The target is a cellulose binding domain-containing protein from Micromonospora.

Target sequence: MVARYETDSSRLFGYTGEIVVGNPGDAPVADWAVVVTLAEGTTVDDVDGANWRQDGRAITFTGAAVAAGGSRTISFDVRDSRPKAREPESCTIGGQPCAGL

Starting antibody Fv, numbered sequentially along each chain: VH: EVKLEESGAELVRPGASVTLSCAASGYTFTDYYMHWVKQPPVGGLEWIGTLDPENGLTAYNQNFKGRATLTADKSSSTAYMELRSLTSEDSAVYYCTRIELGADDTPSPLGMAYWGQGTSVTVSS VL: DIQMTQSPSSLSASLGGKVTITCQSSQDVKKYVGWYQHKPGKGPRLLIHYASNLEPDIPSRFSGSGSGRDYSFSISNLEPEDTATYYCLQLYGDIFTFGAGTKLELK

In silico complex, binder last:
């Protein structure tokens, strides 16, 4: 499993991040998880394309199985409490870094 | 000891402009958004707009867009609000405020919100 | 702009009693609601952030709850200094919106 991060848009009080999760293998993968670590003073308000759970600054995305050669797109809205960088501190899938961060 | 010290009371004529100031101390000025709020003599509090003092980005309440301009001077840690084309409906107390937009996290060591003492603006002919 | 409909507009209550004030937003504000106390001649004072989180030095007799579009604020064991106007504030969008306020008087 691989993932790519990109900041889709920026606002005064935050940004929207996009993660494309890909399955380059030859079998479906059902137990994938993407972990994003947010910058201090930011939080996720909304997510499209995945189930999600927040534990402190760590956000874990999960969802339906990704077919062999398939992909899924996750979109999430981040809110700043203070002026901050327009991207997460880190992103991993299966413990491996996402591309784009 | 975060402090927001606002400028003194203003008496102005209709059609004029006024610039209010808010001098910040006790924290790193550019690390926090600065907001402005109107308290009219009748009615409730009204949000005017927000400034990011580091990069100058702003957002305005639609009721003030085109008439209010928020700026900052980083070297003096001072925020400014200019109000133009004043009418008697602009007579109010105006606050500057520093509010953090945090969710369910530990509050900032300096606290979540600080307010200036308010500046009275009176518009009369 | 997101509207905040605050109820009631005024309250009269007895010392030691309890009051509840509500705000309904025109859309989901994701718990980005603060509750403020405002007394004449003073700046507004933040009591509750993120719908339910009590600010430092605010007594536990103040409380807040809610999610989505529906938010509540309560004061128990009312004291004379609680006479004030109370506001909800939504902080979800790039433009914030106060409720119209609730004027509380103690008998």
């Amino acid at each position: 499993m691989v993932a790519r991060y990109e900041t889709d848009s920026s606002r005064l009080f935050g940004y929207t991040g996009e993660i494309v999760v890909g399955n380059p293998g030859d079998a479906p993968v059902a137990d994938w998880a993407v972990v994003v670590t947010l910058a201090e003073g930011t939080t996720v308000d909304d997510v499209d394309g995945a189930n999600w759970r927040q534990d402190g600054r760590a956000i874990t995305f999960t969802g339906a199985a990704v077919a062999a050669g398939g992909s899924r797109t996750i979109s999430f809205d981040v809110r700043d409490s203070r002026p901050k960088a327009r991207e997460p501190e880190s992103c991993t899938i299966g413990g491996q870094p996402c591309a784009g961060l | 000891e975060v402090k927001l010290e606002e400028s003194g009371a203003e008496l102005v004529r209709p059609g004029a402009s006024v610039t209010l100031s808010c001098a910040a101390s006790g924290y790193t000025f550019t690390d926090y958004y600065m907001h402005w709020v109107k308290q009219p003599p009748v009615g409730g509090l009204e949000w005017i707009g927000t400034l990011d003092p580091e990069n100058g980005l702003t957002a305005y309440n639609q009721n003030f867009k085109g008439r209010a301009t928020l700026t900052a001077d980083k070297s003096s840690s001072t925020a400014y609000m200019e109000l133009r084309s004043l009418t008697s409906e602009d007579s109010a107390v105006y606050y500057c405020t520093r509010i953090e937009l945090g969710a369910d996290d530990t509050p900032s060591p300096l606290g979540m919100a600080y307010w200036g003492q308010g500046t009275s603006v009176t518009v009369s002919s | 702009d997101i509207q905040m409909t605050q109820s009631p507009s005024s309250l009269s209550a007895s010392l030691g009693g309890k009051v509840t004030i509500t705000c309904q937003s025109s859309q989901d504000v994701k718990k980005y609601v603060g509750w403020y106390q405002h007394k004449p001649g003073k700046g507004p004072r933040l009591l509750i952030h993120y719908a339910s989180n009590l600010e430092p030095d605010i007594p536990s007799r103040f409380s807040g709850s809610g999610s989505g579009r529906d938010y509540s604020f309560s004061i128990s064991n009312l004291e004379p200094e609680d006479t004030a106007t109370y506001y909800c504030l939504q902080l979800y969008g790039d433009i914030f919106t106060f409720g119209a306020g609730t004027k509380l008087e103690l008998k």

All structures and binding changes described here are computational predictions rather than experimental observations.

Trial 1 applies VH Tyr33Glu and VL Lys30Arg/Tyr32Leu to the starting design, the initial template. VH Tyr33 hydrogen-bonds to the target's Leu12 backbone and packs against Leu12, Phe13, Arg82 and Pro83. VL Lys30 grazes target Asp45, and VL Tyr32 rests on target Arg79. Predicted affinity decreases, and no reliable pose emerges. A charge beside the nonpolar Leu12 and Phe13 may be costly, though the mutations cannot be separated.

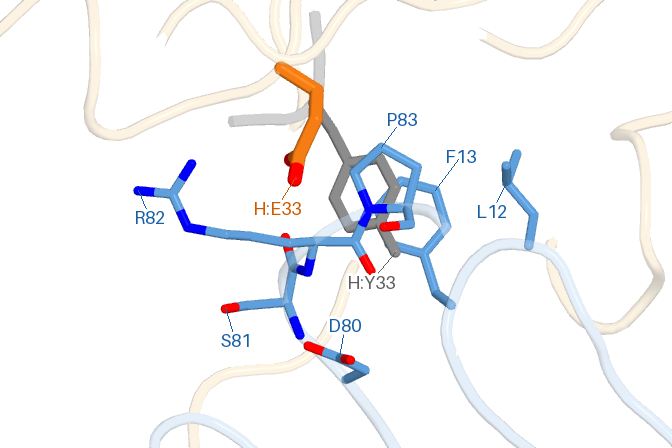
VH Tyr33Glu near target Leu12, Phe13, Arg82 and Pro83, with the old side chain gray, the new one orange and target residues blue. Each close-up shows one of several predicted models, with close polar atoms joined by dashes; the text goes by what most predictions agree on, which may be fewer bonds.

Trial 2 combines VH Tyr33Asp with VL Tyr32Phe/Leu91Val. Both tyrosines have the contacts just described, while VL Leu91 hydrogen-bonds through its backbone to target Arg79. The combination is expected to reduce affinity. Its binding mode is uncertain, but it again places an acid against a largely hydrophobic patch.

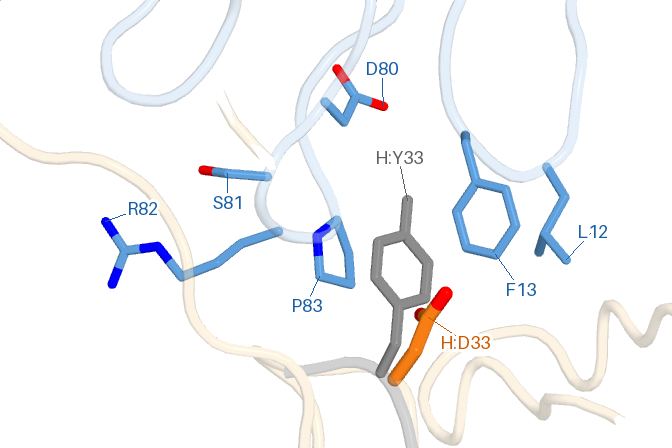
VH Tyr33Asp, overlaid on the template's pose, near target Leu12, Phe13, Arg82 and Pro83.

In trial 3, VH Tyr32Asp replaces a ring that packs and hydrogen-bonds with target Arg82. Predicted affinity falls, with no dependable pose. In this template, a potential charge pair apparently cannot make up for the tyrosine's contacts.

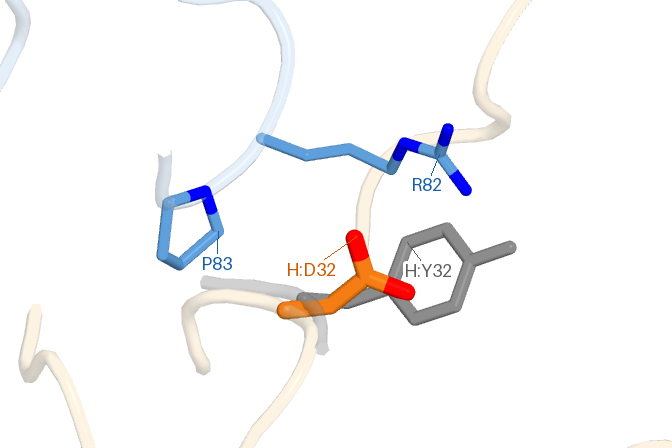
VH Tyr32Asp, overlaid on the template's pose, beside target Arg82 and Pro83.

Trial 4 pairs VH Tyr32Gln, at the same Arg82 contact, with VL Gly93Ala, where glycine brushes target Phe13 and Arg79. The pair is expected to reduce affinity and cannot be placed with confidence. Glutamine can hydrogen-bond but lacks the ring's broad face, which may contribute.

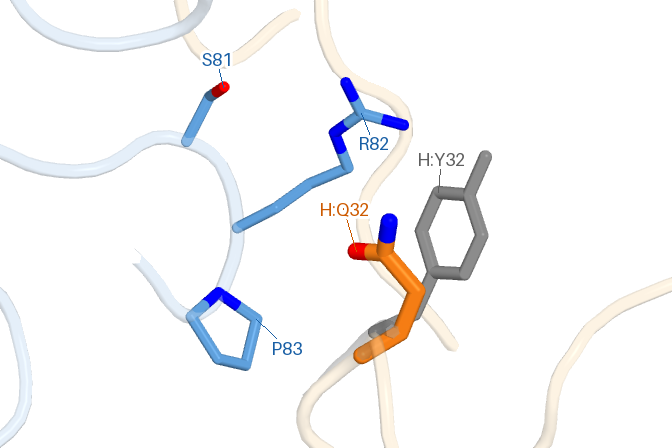
VH Tyr32Gln, overlaid on the template's pose, near target Ser81, Arg82 and Pro83.

Trial 5 introduces VH Tyr33Trp and VL Leu91Phe/Asp94Thr. VH Tyr33 spans the target's Leu12 and Pro83 loops, VL Leu91 bonds to target Arg79, and VL Asp94 lightly touches target Arg11, Leu12 and Phe13. Predicted affinity drops. The larger aromatics might crowd the interface, but the pose is too uncertain to tell.

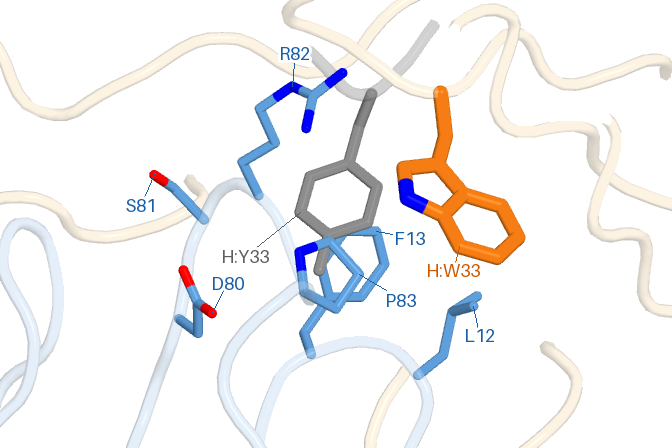
VH Tyr33Trp among target Leu12, Phe13, Arg82 and Pro83.

Trial 6 tests VH Tyr32Glu, again exchanging the ring that lies on target Arg82. This is expected to reduce affinity, and the pose is unresolved. Giving the acid a longer reach does not seem to replace that packing.

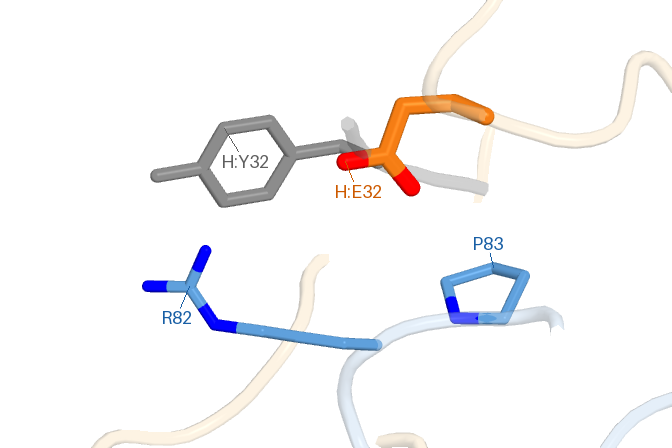
VH Tyr32Glu beside target Arg82 and Pro83.

Trial 7 makes VL Lys30Tyr, changing a lysine in marginal contact with target Asp45. Predicted affinity decreases. No trustworthy pose explains why, though the lysine may supply a loose attraction to the acid.

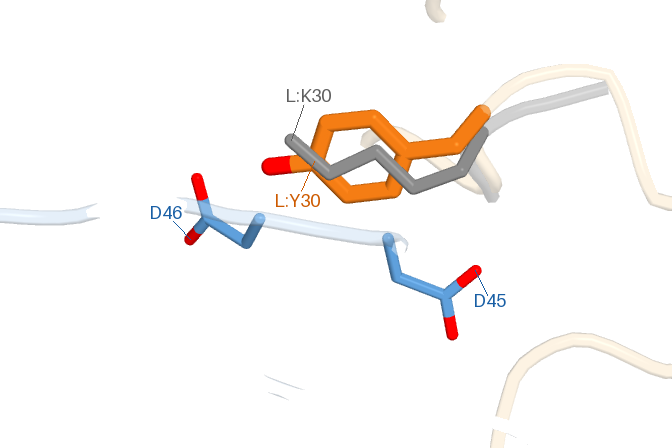
VL Lys30Tyr, overlaid on the template's pose, near target Asp45 and Asp46.

In trial 8, VH Asp52Asn alters a CDR-H2 residue that packs on target Pro83. The mutation is expected to enhance affinity, and the variant becomes the template. VH Asn52 keeps the packing and adds a hydrogen bond to the Pro83 backbone, plausibly because an amide can donate to a carbonyl where a carboxylate cannot. Nearby, VH Pro53 settles on Pro83, VH Tyr33 bonds to the target's Arg82 backbone, and VH Asp31 forms a salt bridge with target Lys84.

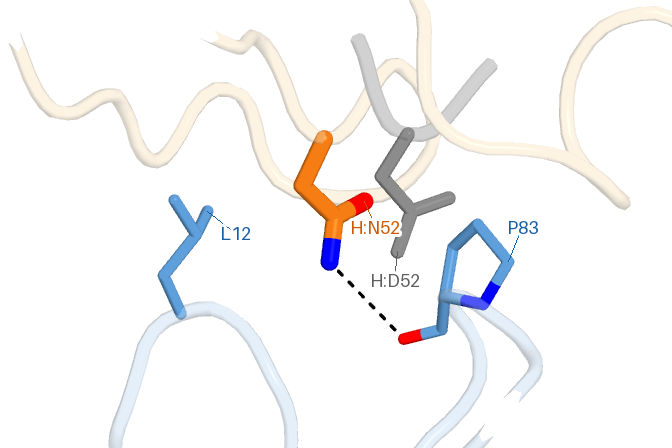
VH Asp52Asn near target Leu12 and Pro83.

Trial 9 joins VH Pro109Ala with VL Leu91Ala. The CDR-H3 proline has no stable target contact, and the leucine's backbone bonds to target Arg79. Predicted affinity increases, so both mutations enter the template. VL Ala91 keeps the bond, while VH Ala109 remains out of contact. VH Tyr33 gains packing and a hydrogen bond with target Asp80, and VH Glu100 packs on target Arg82, but the salt bridge and backbone bonds gained in trial 8 disappear. The alanines may let the loops resettle, although neither can be credited alone.

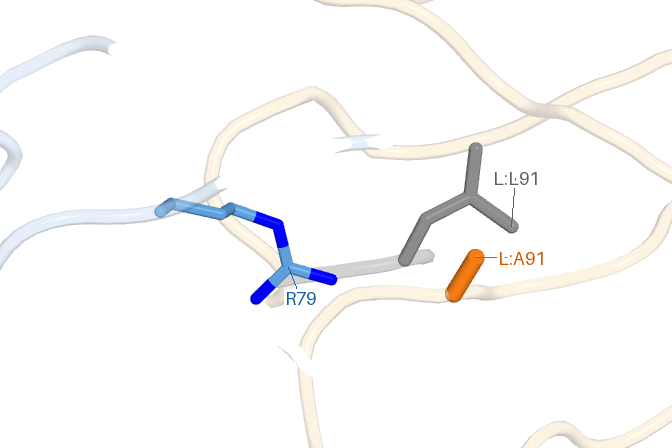
VL Leu91Ala beside target Arg79.

Trial 10 applies VH Tyr33Ile/Asn52Trp/Leu101Glu. VH Tyr33 now packs on target Leu12, Phe13 and Asp80 through Pro83, and hydrogen-bonds to Asp80, Arg86 and the Leu12 backbone. VH Asn52 rests on target Pro83, and VH Leu101 skims target Ser81. Predicted affinity falls sharply. The pose shifts: VH Ile33 reaches only Phe13 and Pro83, VH Trp52 lies on Leu12 and Pro83, and VH Glu101 makes no lasting contact. VH Leu110 gains packing, while VH Thr50 loses Leu12. A short, branched residue beside a bulky ring may fit this surface poorly.

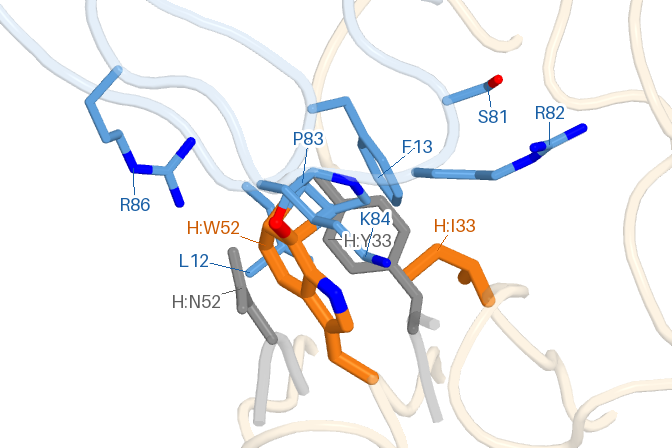
VH Tyr33Ile/Asn52Trp near target Leu12, Phe13, Arg82 and Pro83.

Trial 11 makes VH Tyr32Asp/Tyr33Met/Leu57Ala. VH Tyr32 packs and bonds with target Arg82, VH Tyr33 holds the network just described, and VH Leu57 grazes target Ser10, Arg11 and Leu12. The set is expected to enhance affinity and is carried forward as the template. VH Met33 packs on Leu12, Phe13 and Pro83, while VH Asp32 only brushes Pro83 and VH Ala57 only Leu12. VH Asn52 regains its Pro83 backbone bond, and VH Pro53 and Glu54 pack on that proline. VH Glu100 leaves Arg82, and VL Tyr92 loses its backbone bond to target Arg79. Flexible methionine may fit the nonpolar patch while letting CDR-H2 approach. No mutation is isolated here, and since Tyr32Asp alone lowered predicted affinity earlier, its effect may depend on context or be outweighed.

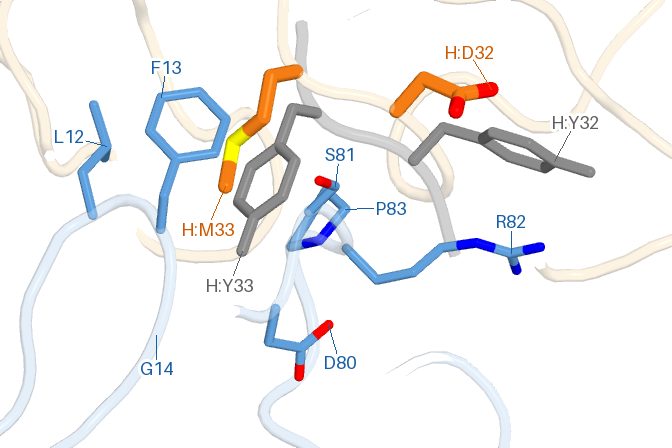
VH Tyr32Asp/Tyr33Met near target Leu12, Phe13, Arg82 and Pro83.

Trial 12 tests VH His35Val, at a histidine that now touches target Phe13 only lightly. Predicted affinity decreases substantially. VH Val35 has no steady target contact, although VH Ile99 now packs on Phe13 and VH Ser108 bonds to the target's Arg79 backbone. The contacts hardly explain so large an effect; histidine may help shape the site around Phe13.

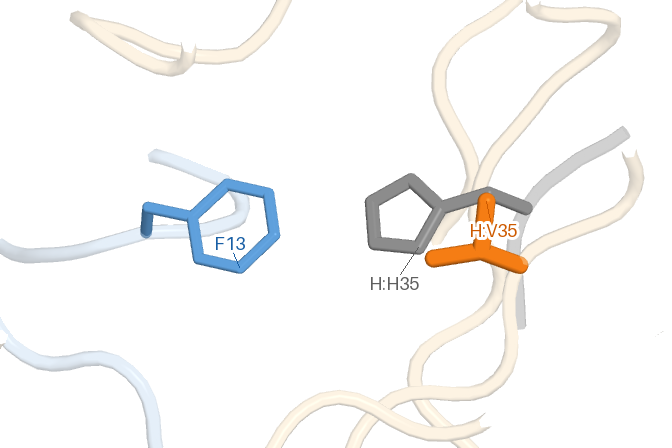
VH His35Val near target Phe13.

Trial 13 combines VH Met33Leu/Asp105Ser with VL Gly93Lys. VH Met33 covers target Leu12, Phe13 and Pro83, VH Asp105 has no stable contact, and VL Gly93 grazes target Phe13 and Arg79. Together they are expected to reduce affinity markedly. VH Leu33 keeps the same partners, VH Ser105 stays clear of the target, and VL Lys93 forms a salt bridge with target Asp77. However, VH Thr50 loses Phe13, and VH Pro53 and Glu54 lose Pro83. The new charge pair probably fails to repay that lost packing.

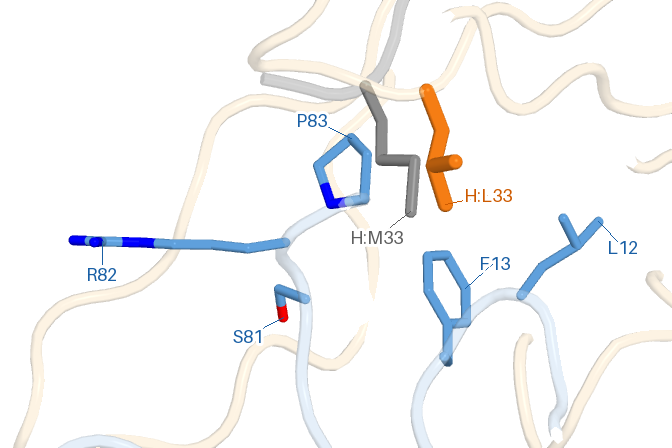
VH Met33Leu among target Leu12, Phe13, Arg82 and Pro83.

Trial 14 introduces VH Pro107Val and VL Tyr32Ser/Gly93Ser. VH Pro107 skims target Gly41, VL Tyr32 hydrogen-bonds to target Asp45 and packs on Asp45 and Arg79, and VL Gly93 lies beside target Phe13 and Arg79. Predicted affinity drops steeply. VH Val107 still brushes Gly41 and VL Ser93 Phe13, while VL Ser32 bonds to Arg79 but loses the tyrosine's contacts. VL Asp94 also stops packing on target Arg11. New contacts from VH Leu101 to target Arg82 and VH Ser108 to Arg79 apparently cannot offset these losses.

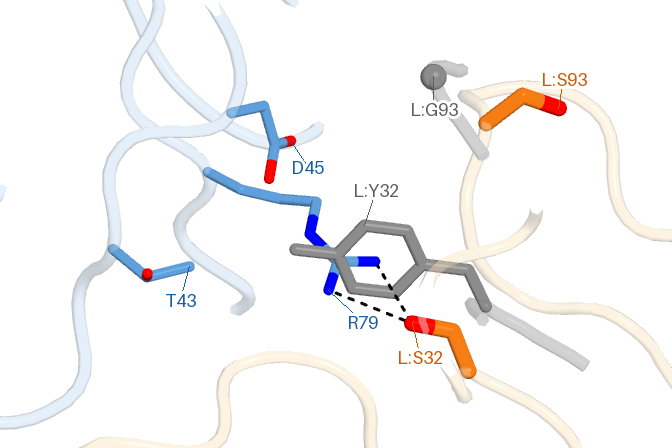
VL Tyr32Ser/Gly93Ser near target Thr43, Asp45 and Arg79.

Trial 15 pairs VH Asn52Phe with VL Asp94Trp. The asparagine packs on target Pro83 and bonds to its backbone, while the aspartate packs on target Arg11 and Leu12 and bonds to the Leu12 and Phe13 backbone. This is expected to reduce affinity greatly, and no credible pose is found. Both mutations put large rings in place of compact backbone-binding groups, a likely cause.

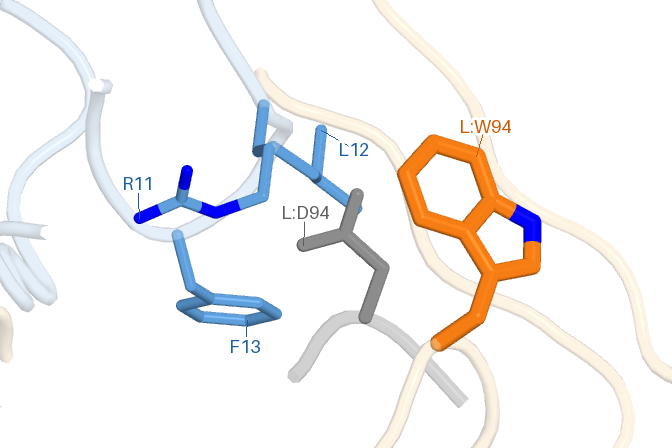
VL Asp94Trp, overlaid on the template's pose, near target Arg11, Leu12 and Phe13.

The best design is the trial 11 template, carrying VH Tyr32Asp/Tyr33Met/Asp52Asn/Leu57Ala/Pro109Ala and VL Leu91Ala. Its predicted affinity is far above that of the start, and its interface is modelled with moderate confidence.

Final sequence: VH: EVKLEESGAELVRPGASVTLSCAASGYTFTDDMMHWVKQPPVGGLEWIGTLNPENGATAYNQNFKGRATLTADKSSSTAYMELRSLTSEDSAVYYCTRIELGADDTPSALGMAYWGQGTSVTVSS VL: DIQMTQSPSSLSASLGGKVTITCQSSQDVKKYVGWYQHKPGKGPRLLIHYASNLEPDIPSRFSGSGSGRDYSFSISNLEPEDTATYYCLQAYGDIFTFGAGTKLELK

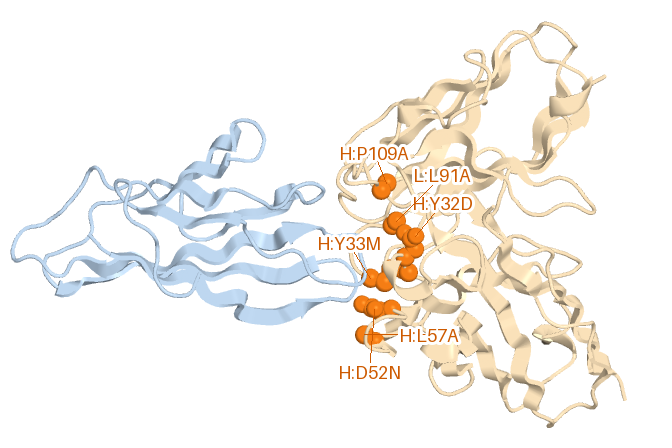
The final complex, with the target pale blue, the binder pale orange and side chains that differ from the start as orange spheres.

Against this target, the predictions favor covering the nonpolar patch of Leu12, Phe13 and Pro83 with a flexible hydrophobe such as VH Met33, supported by VH Thr50 and VL Phe96, with VH His35 retained. They favor compact polar groups for the target's loop backbones: VH Asn52 for Pro83, with VH Pro53 and Glu54 packing alongside, and VL Asp94 for Leu12 and Phe13. On the target's strands, they favor VL Tyr32 across Asp45 and Arg79, and a small VL Ala91 whose backbone bonds to Arg79. They disfavor acids at VH 33, bulky aromatics at VH 52 or VL 94, replacing VL Tyr32, and trading packing for an isolated salt bridge, although those lessons come from combined mutations.